# Editing a minibinder against thioredoxin

The target is thioredoxin from Streptomycetaceae.

Target sequence: MGGGAPPGHPECAGSPRCSTARHYPRRTERHMATVELTKENFDEVVAGDGLTVIDFWAAWCGPCRQFAPTFERVSEATPDVVFAKVDTEAQPELAAAFSISSIPTIMLVRDNVMVYAQPGALRETDLVDLIDQAQGLDMDEVKRKVAEAQAEQAQGAAPSPNGEGPAES

Starting binder sequence: QKSSKYYLFVLIFPDHPPFVIIIKNDPDQSPEEIYEIAEKRIRRIAKRFGVDFDELFEQFYRQFLKEFLQ

Computed backbone of the complex, before any changes:
Amino acid sequence: MGGGAPPGHPECAGSPRCSTARHYPRRTERHMATVELTKENFDEVVAGDGLTVIDFWAAWCGPCRQFAPTFERVSEATPDVVFAKVDTEAQPELAAAFSISSIPTIMLVRDNVMVYAQPGALRETDLVDLIDQAQGLDMDEVKRKVAEAQAEQAQGAAPSPNGEGPAES
Amino acid sequence: QKSSKYYLFVLIFPDHPPFVIIIKNDPDQSPEEIYEIAEKRIRRIAKRFGVDFDELFEQFYRQFLKEFLQ
Repeated sequence: MGGGAPPGHPECAGSPRCSTARHYPRRTERHMATVELTKENFDEVVAGDGLTVIDFWAAWCGPCRQFAPTFERVSEATPDVVFAKVDTEAQPELAAAFSISSIPTIMLVRDNVMVYAQPGALRETDLVDLIDQAQGLDMDEVKRKVAEAQAEQAQGAAPSPNGEGPAES
Repeated sequence: QKSSKYYLFVLIFPDHPPFVIIIKNDPDQSPEEIYEIAEKRIRRIAKRFGVDFDELFEQFYRQFLKEFLQ
């Protein structure tokens, strides 16, 4: 039995390593940078510490398909951020819950706070900037402001016995 | 001292997570420009979530006054 395999050669020249495995996009499927969001897993996916970027889309939507490669590229470059997709045809209740009336719609949620929710695809640089902005937030400050706003809404929703006019500055 | 890179205005919704409007603290922007940016975003948010615009705008306006009136 003579030596080993032939010396290096052009790709796919009869080598077992050059079989049809390259058409098998295991990196895309196994290392999917994106998560499919459903009504059932939404709370679990979004409730984690950190940032989730959500793309609301549908297969019939041309601009959604044009945006998908950008979404995937940024997800692969940003492994510490969750990138998730809502198929609005498969998840009509999620789309209705967020009143999605135009797709694509991009939404960012960090620590259960919505920090962006707008229709329209983003250019790659704009999506990266948006993520950097969301990641750069002082979440202690955000959570403090949220708690203050929630307390004010509870007082405004219930009749206040204080009887004073709004003396807010 | 520039305390914050962003202006943050919180909107509280029935049955939804809180929403934070984030506007870059750009020294070339006036408070009036910030007000106009926020108003436009709140209109879209109100339509999106089926909430009364005036209710969300009042929440923003109280925070805006605190930010810019000392």

All structures and binding outcomes here are computed predictions, and none has been measured in an experiment.

1. Problem: Should we expect Val20→Leu in the binder to boost binding? Solution: No, expect a decline from the starting design. Val20, on the binder's second strand, rests against target Val113 and makes a backbone hydrogen bond with target Met114. Leucine touches target Val115 instead, and both it and binder Pro18 lose their backbone bonds to Met114. The longer side chain probably disturbs the pairing between binder and target strands.

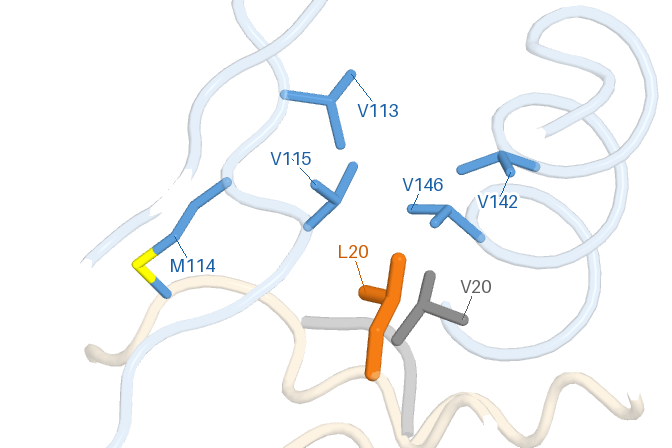
Val20→Leu, with the old side chain in gray, the new one in orange, and target Val113, Met114, Val115, Val142 and Val146 in blue. Throughout, dashed lines are the polar contacts of just the one model drawn; the text goes by what most predictions agree on, which may be fewer bonds.

2. Problem: What is the expected affinity change for the Gln1→Pro mutant? Solution: None to speak of. Neither residue keeps up a contact with the target from this loop at the start of the binder. Binder Arg48 picks up a hydrogen bond to target Thr105 without evident benefit, and the edit is not kept.

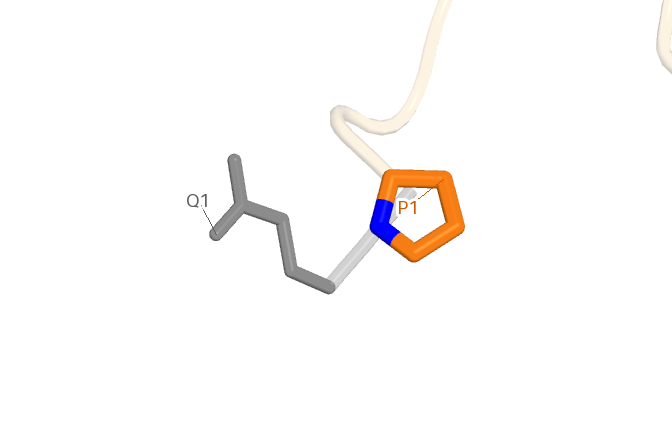
Gln1→Pro, with the old binder overlaid on the new pose and no target residue near enough to draw.

3. Problem: Does predicted binding get worse or better with Val20→Ile? Solution: Worse, most likely. Isoleucine preserves the second strand's contact with target Val113 but loses the backbone hydrogen bond to target Met114, while binder Ile22 loses touch with target Gln133. Isoleucine branches just as valine does, so even a single added carbon seems too much here.

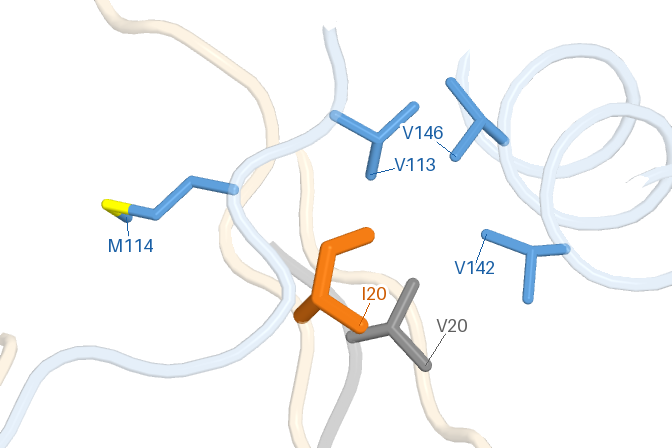
Val20→Ile beside target Val113, Met114, Val142 and Val146.

4. Problem: Is Glu55→Lys predicted to impair binding? Solution: No, modelled binding is left intact. The edit reverses a charge on the binder's second helix, but neither side chain steadily engages the target, which may be why it matters so little. The starting design remains the best so far.

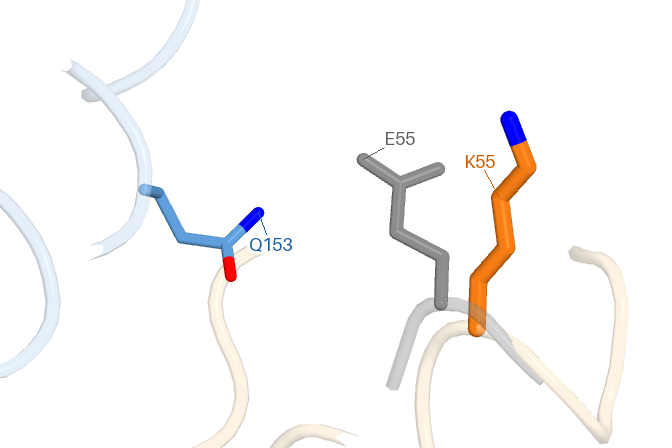
Glu55→Lys shown with target Gln153.

5. Problem: Do Tyr6→Phe, Leu8→Met and Leu65→Tyr together give a firmer predicted hold than the best design so far? Solution: No, a looser one is expected. On the binder's first strand, Phe6 keeps target Gln133 and adds Leu137, while Met8 keeps target Glu141 and Lys145 and adds Val142. Binder position 65, on the second helix, has no lasting contact either way. Elsewhere, binder Phe19 gains target Val115 and binder Ile22 loses target Gln133. The added hydrophobic contacts do not explain the decline, and this mutant cannot tell us which edit causes it.

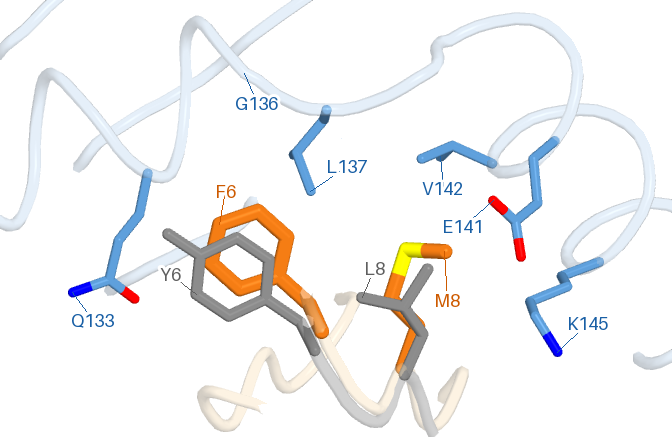
Leu8→Met and Tyr6→Phe among target Gln133, Leu137, Glu141, Val142 and Lys145.

6. Problem: Should we expect Phe19→His to strengthen binding? Solution: No, expect it to weaken. From the binder's second strand, phenylalanine lies across target Met114, Tyr116 and Ala117. Histidine retains only Met114, and binder Phe49 loses its own contact with that methionine. A smaller, more polar ring appears to cover this largely hydrophobic patch less well.

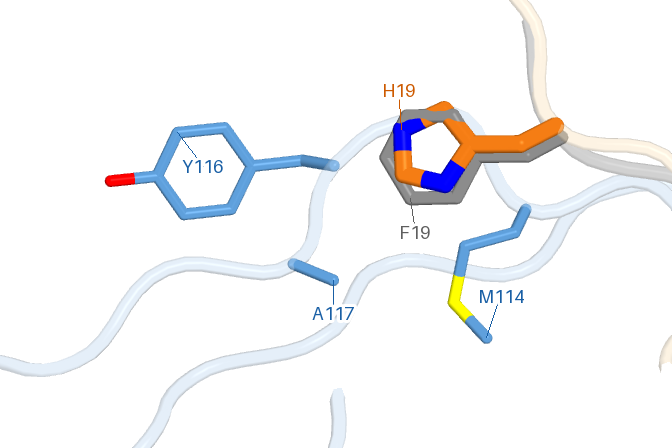
Phe19→His next to target Met114, Tyr116 and Ala117.

7. Problem: What affinity change is expected from combining Ile12→Tyr, Phe49→Leu and Glu55→Arg? Solution: A large predicted decrease. Phe49, on the binder's first helix, sits against target Phe98 and Met114, whereas leucine only grazes target Ser99. In a binder loop, Tyr12 keeps target Ala149, Gln150 and Gln153 and adds Val146, but binder Leu8, Val10 and Gln59 lose target Glu141, Ala149 and Gln153, respectively. Binder position 55 still has no steady partner. Lost aromatic packing at 49 and crowding at 12 are both plausible causes, though neither is isolated.

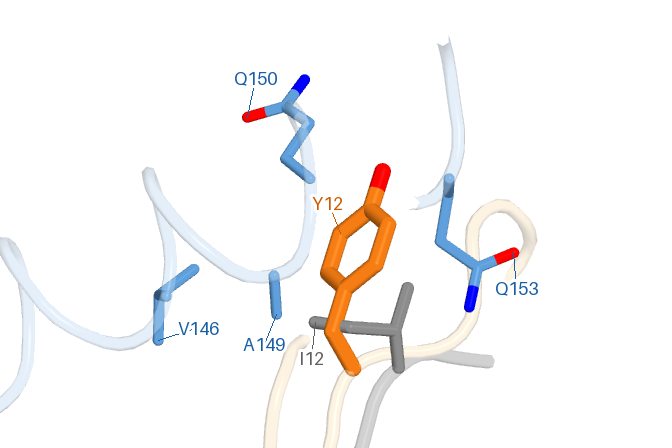
Ile12→Tyr with target Val146, Ala149, Gln150 and Gln153.

8. Problem: Is binding expected to get worse or better with Ile12→Asn? Solution: Far worse, by the prediction. Isoleucine in this binder loop leans on Ala149, Gln150 and Gln153 in a target helix. With asparagine, the binder cannot be placed reliably on the target, so there are no new contacts to interpret. The likely lesson is that this spot needs a nonpolar side chain, which can lie against alanine and the carbon stems of the glutamines.

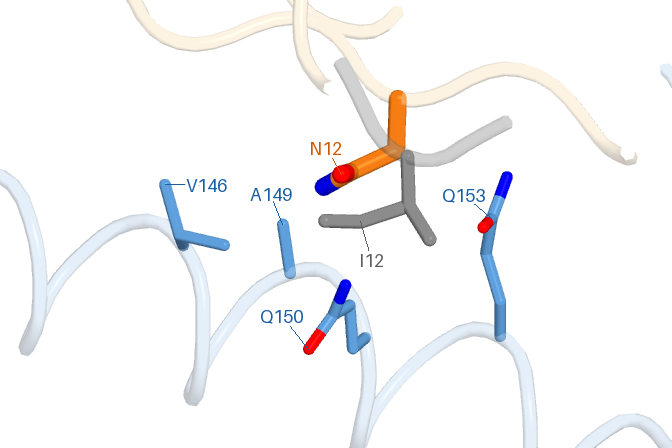
Ile12→Asn with target Val146, Ala149, Gln150 and Gln153.

9. Problem: Does Val10→Ile impair modelled binding? Solution: No, it is predicted to improve binding. This residue on the binder's first strand touches target Lys145, Val146 and Ala149 before and after the edit, so the extra carbon may simply fill the space against that helix more snugly. Nearby, binder Phe13 gains target Met114 and binder Val20 gains target Val115, although binder Phe19 lets go of target Ala117. This becomes the best design so far, and Ile10 is carried forward.

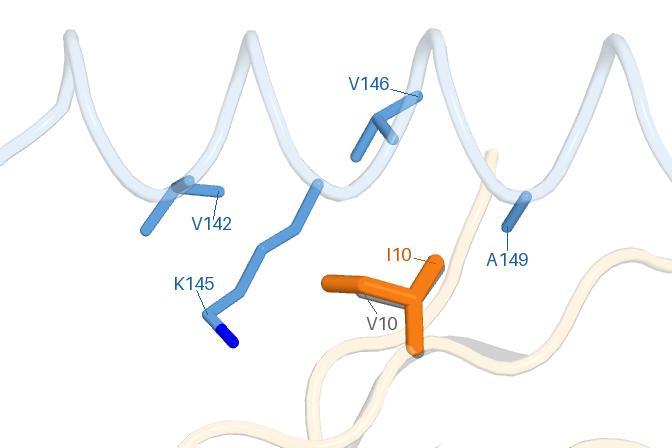
Val10→Ile facing target Val142, Lys145, Val146 and Ala149.

10. Problem: Is Val20→His predicted to leave the target more firmly bound than the best design so far does? Solution: No, expect it to be held much less firmly. Binder Val20 now touches target Val113 and Val115 while pairing with the Met114 backbone. With histidine, no trustworthy arrangement of the complex emerges. A bulky, polar ring probably fits poorly among these valines, in line with the setbacks from leucine and isoleucine.

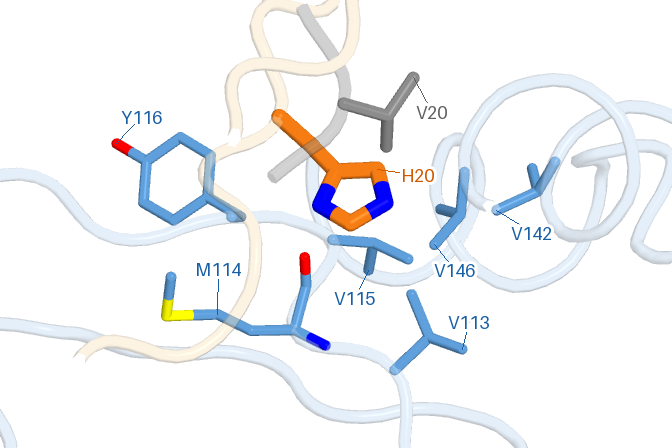
Val20→His amid target Val113, Met114, Val115, Tyr116, Val142 and Val146.

11. Problem: Should we expect Tyr6→Phe on its own to boost binding? Solution: No, a decline is predicted. Without its hydroxyl, the ring on the binder's first strand still meets target Gln133 and also reaches Leu137. Farther away, however, binder Phe13 parts from target Met114, and binder Arg48 loses its hydrogen bond to the backbone of target Ala117. The local contacts offer no explanation, though the distant losses may reflect a shift in how the binder sits.

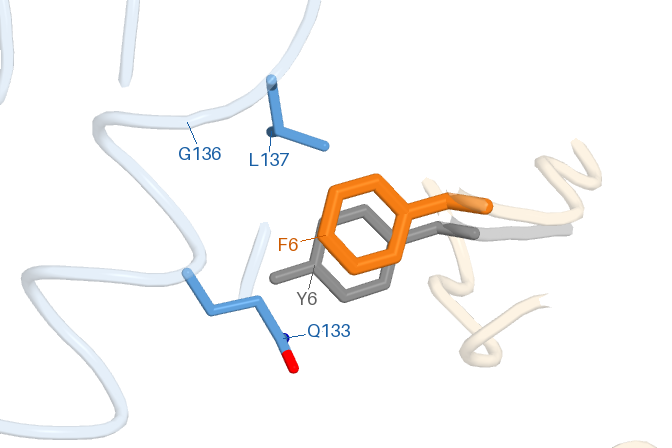
Tyr6→Phe near target Gln133, Gly136 and Leu137.

12. Problem: How is affinity expected to change with Phe19→Tyr? Solution: Hardly at all. The ring on the binder's second strand stays against target Met114 and Tyr116, and now also touches target Ala117 and hydrogen-bonds to its backbone. The new bond may only repay the cost of taking a hydroxyl out of water. The best design so far is unchanged.

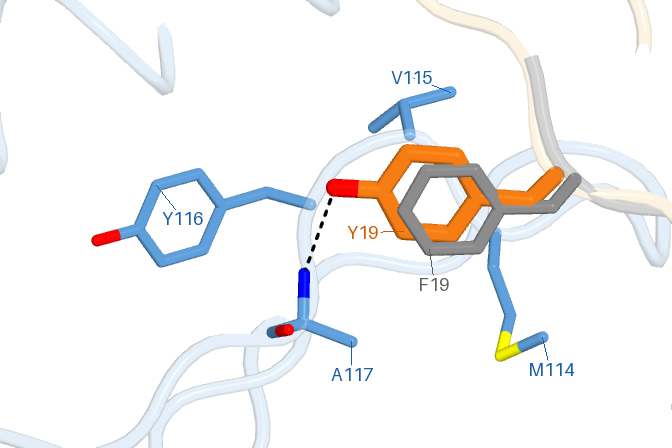
Phe19→Tyr alongside target Met114, Val115, Tyr116 and Ala117.

13. Problem: Does computed binding get worse or better with Glu58→Met, Gln59→Asn and Lys66→Ser? Solution: Worse, most likely. All three sit on the binder's second helix. Ser66 gives up lysine's salt bridge to target Glu152, the shorter Asn59 only brushes target Gln153 where glutamine rested against it, and position 58 has no stable contact in either form. Binder His16 gains a hydrogen bond to the backbone of target Ala97, and binder Phe49 reaches target Ala117. The lost charge and reach probably outweigh these gains, but no single edit can be blamed.

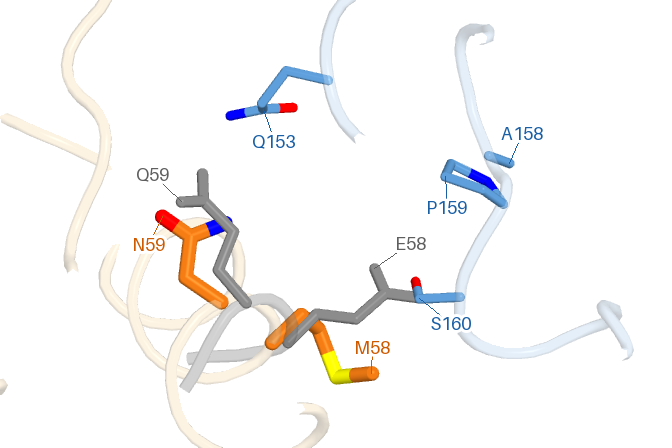
Gln59→Asn and Glu58→Met with target Gln153, Ala158, Pro159 and Ser160.

14. Problem: Are Pro17→Leu, Phe19→Tyr and Arg48→Asn together expected to impair binding? Solution: No, predicted binding improves. In the binder's loop, Leu17 touches target Asn112 and Met114 as proline did. Binder Tyr19 again adds contact with target Ala117 and a hydrogen bond to its backbone. On the binder's first helix, Asn48 trades arginine's hydrogen bonds with target Ser99 and Ala117 for contact with target Pro119. Around them, binder His16 bonds to target Ser99, binder Arg44 and Phe49 gain target Gln118 and Ala117, respectively, and binder Phe13 loses target Met114. Since Phe19→Tyr alone is neutral, the gain presumably needs at least one of the other edits. All three enter the best design so far.

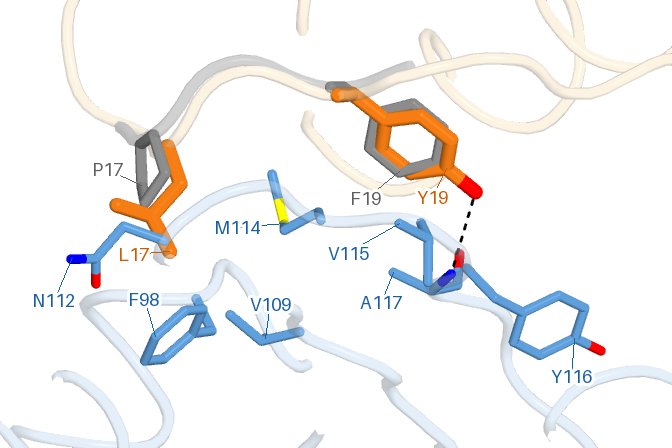
Phe19→Tyr and Pro17→Leu with target residues including Phe98, Asn112, Met114, Tyr116 and Ala117.

15. Problem: Is the Lys66→Arg mutant predicted to hold the target more firmly than the best design so far? Solution: No, about as firmly. Lysine on the binder's second helix forms salt bridges with target Glu148 and Glu152, while arginine pairs only with Glu152. A positive charge near that glutamate may be enough. Lysine stays.

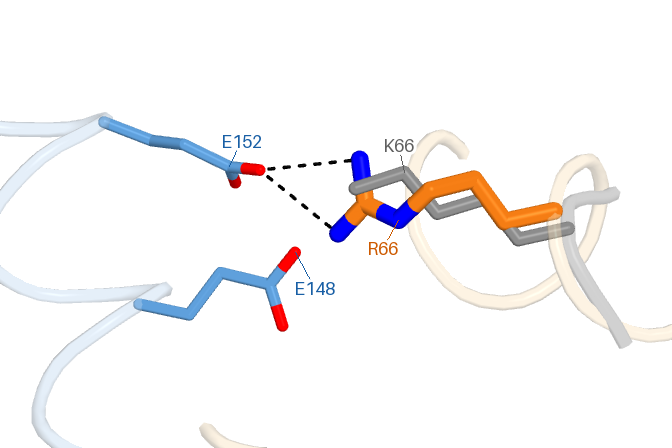
Lys66→Arg opposite target Glu148 and Glu152.

16. Problem: Should we expect Lys2→His, Ile12→Leu and Lys66→Arg to boost binding? Solution: No, expect essentially no change. Binder position 2, in the opening loop, makes no steady contact before or after. Binder Leu12 covers target Ala149, Gln150 and Gln153 as isoleucine did, suggesting that a similar nonpolar side chain is tolerated. Binder Arg66 again keeps target Glu152 but not Glu148, and binder Gln59 slips off target Gln153. These edits are not kept.

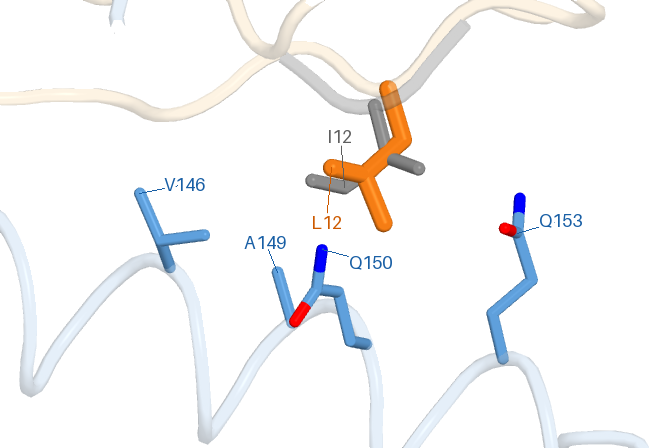
Ile12→Leu beside target Val146, Ala149, Gln150 and Gln153.

The best design overall comes from mutant 14 and carries Val10→Ile, Pro17→Leu, Phe19→Tyr and Arg48→Asn. It is predicted to bind far better than the start, and its interface is modelled with confidence.

Final binder sequence: QKSSKYYLFILIFPDHLPYVIIIKNDPDQSPEEIYEIAEKRIRRIAKNFGVDFDELFEQFYRQFLKEFLQ

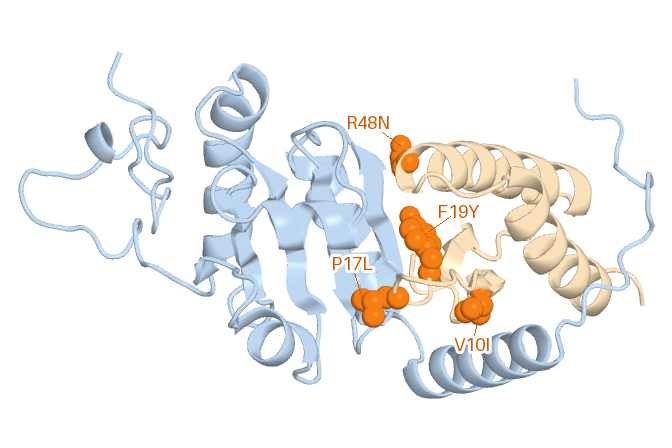
The whole final complex, with the target in pale blue, the binder in pale orange and the side chains that differ from the start as orange spheres.

So what does this target want from a binder? The predictions favor pairing with the target strand around Met114, through backbone hydrogen bonds from binder Pro18 and Val20. Binder position 20 does best with compact valine, since leucine, isoleucine and especially histidine all fare worse. Position 19 suits phenylalanine or tyrosine, lying across target Met114 and Tyr116. Nearby, binder Leu17, Tyr19 and Asn48 are favored as a set, and Phe49 looks worth keeping, although it is only replaced alongside other edits.

Against the target helix that includes Lys145 through Gln153, the predictions favor nonpolar, branched side chains: isoleucine at binder position 10, and isoleucine or probably leucine at 12. They also appear to favor a positive charge at binder position 66 facing target Glu152, which binder Arg62 pairs with as well. At binder position 6, beside target Gln133, tyrosine does better than phenylalanine.

The predictions argue against extra bulk at binder position 20, a small polar residue at 12, histidine at 19, and the combined edit that shortens the side chains at 59 and 66. They give little reason to edit positions that stay clear of the target, or to assume that an added contact makes a better design.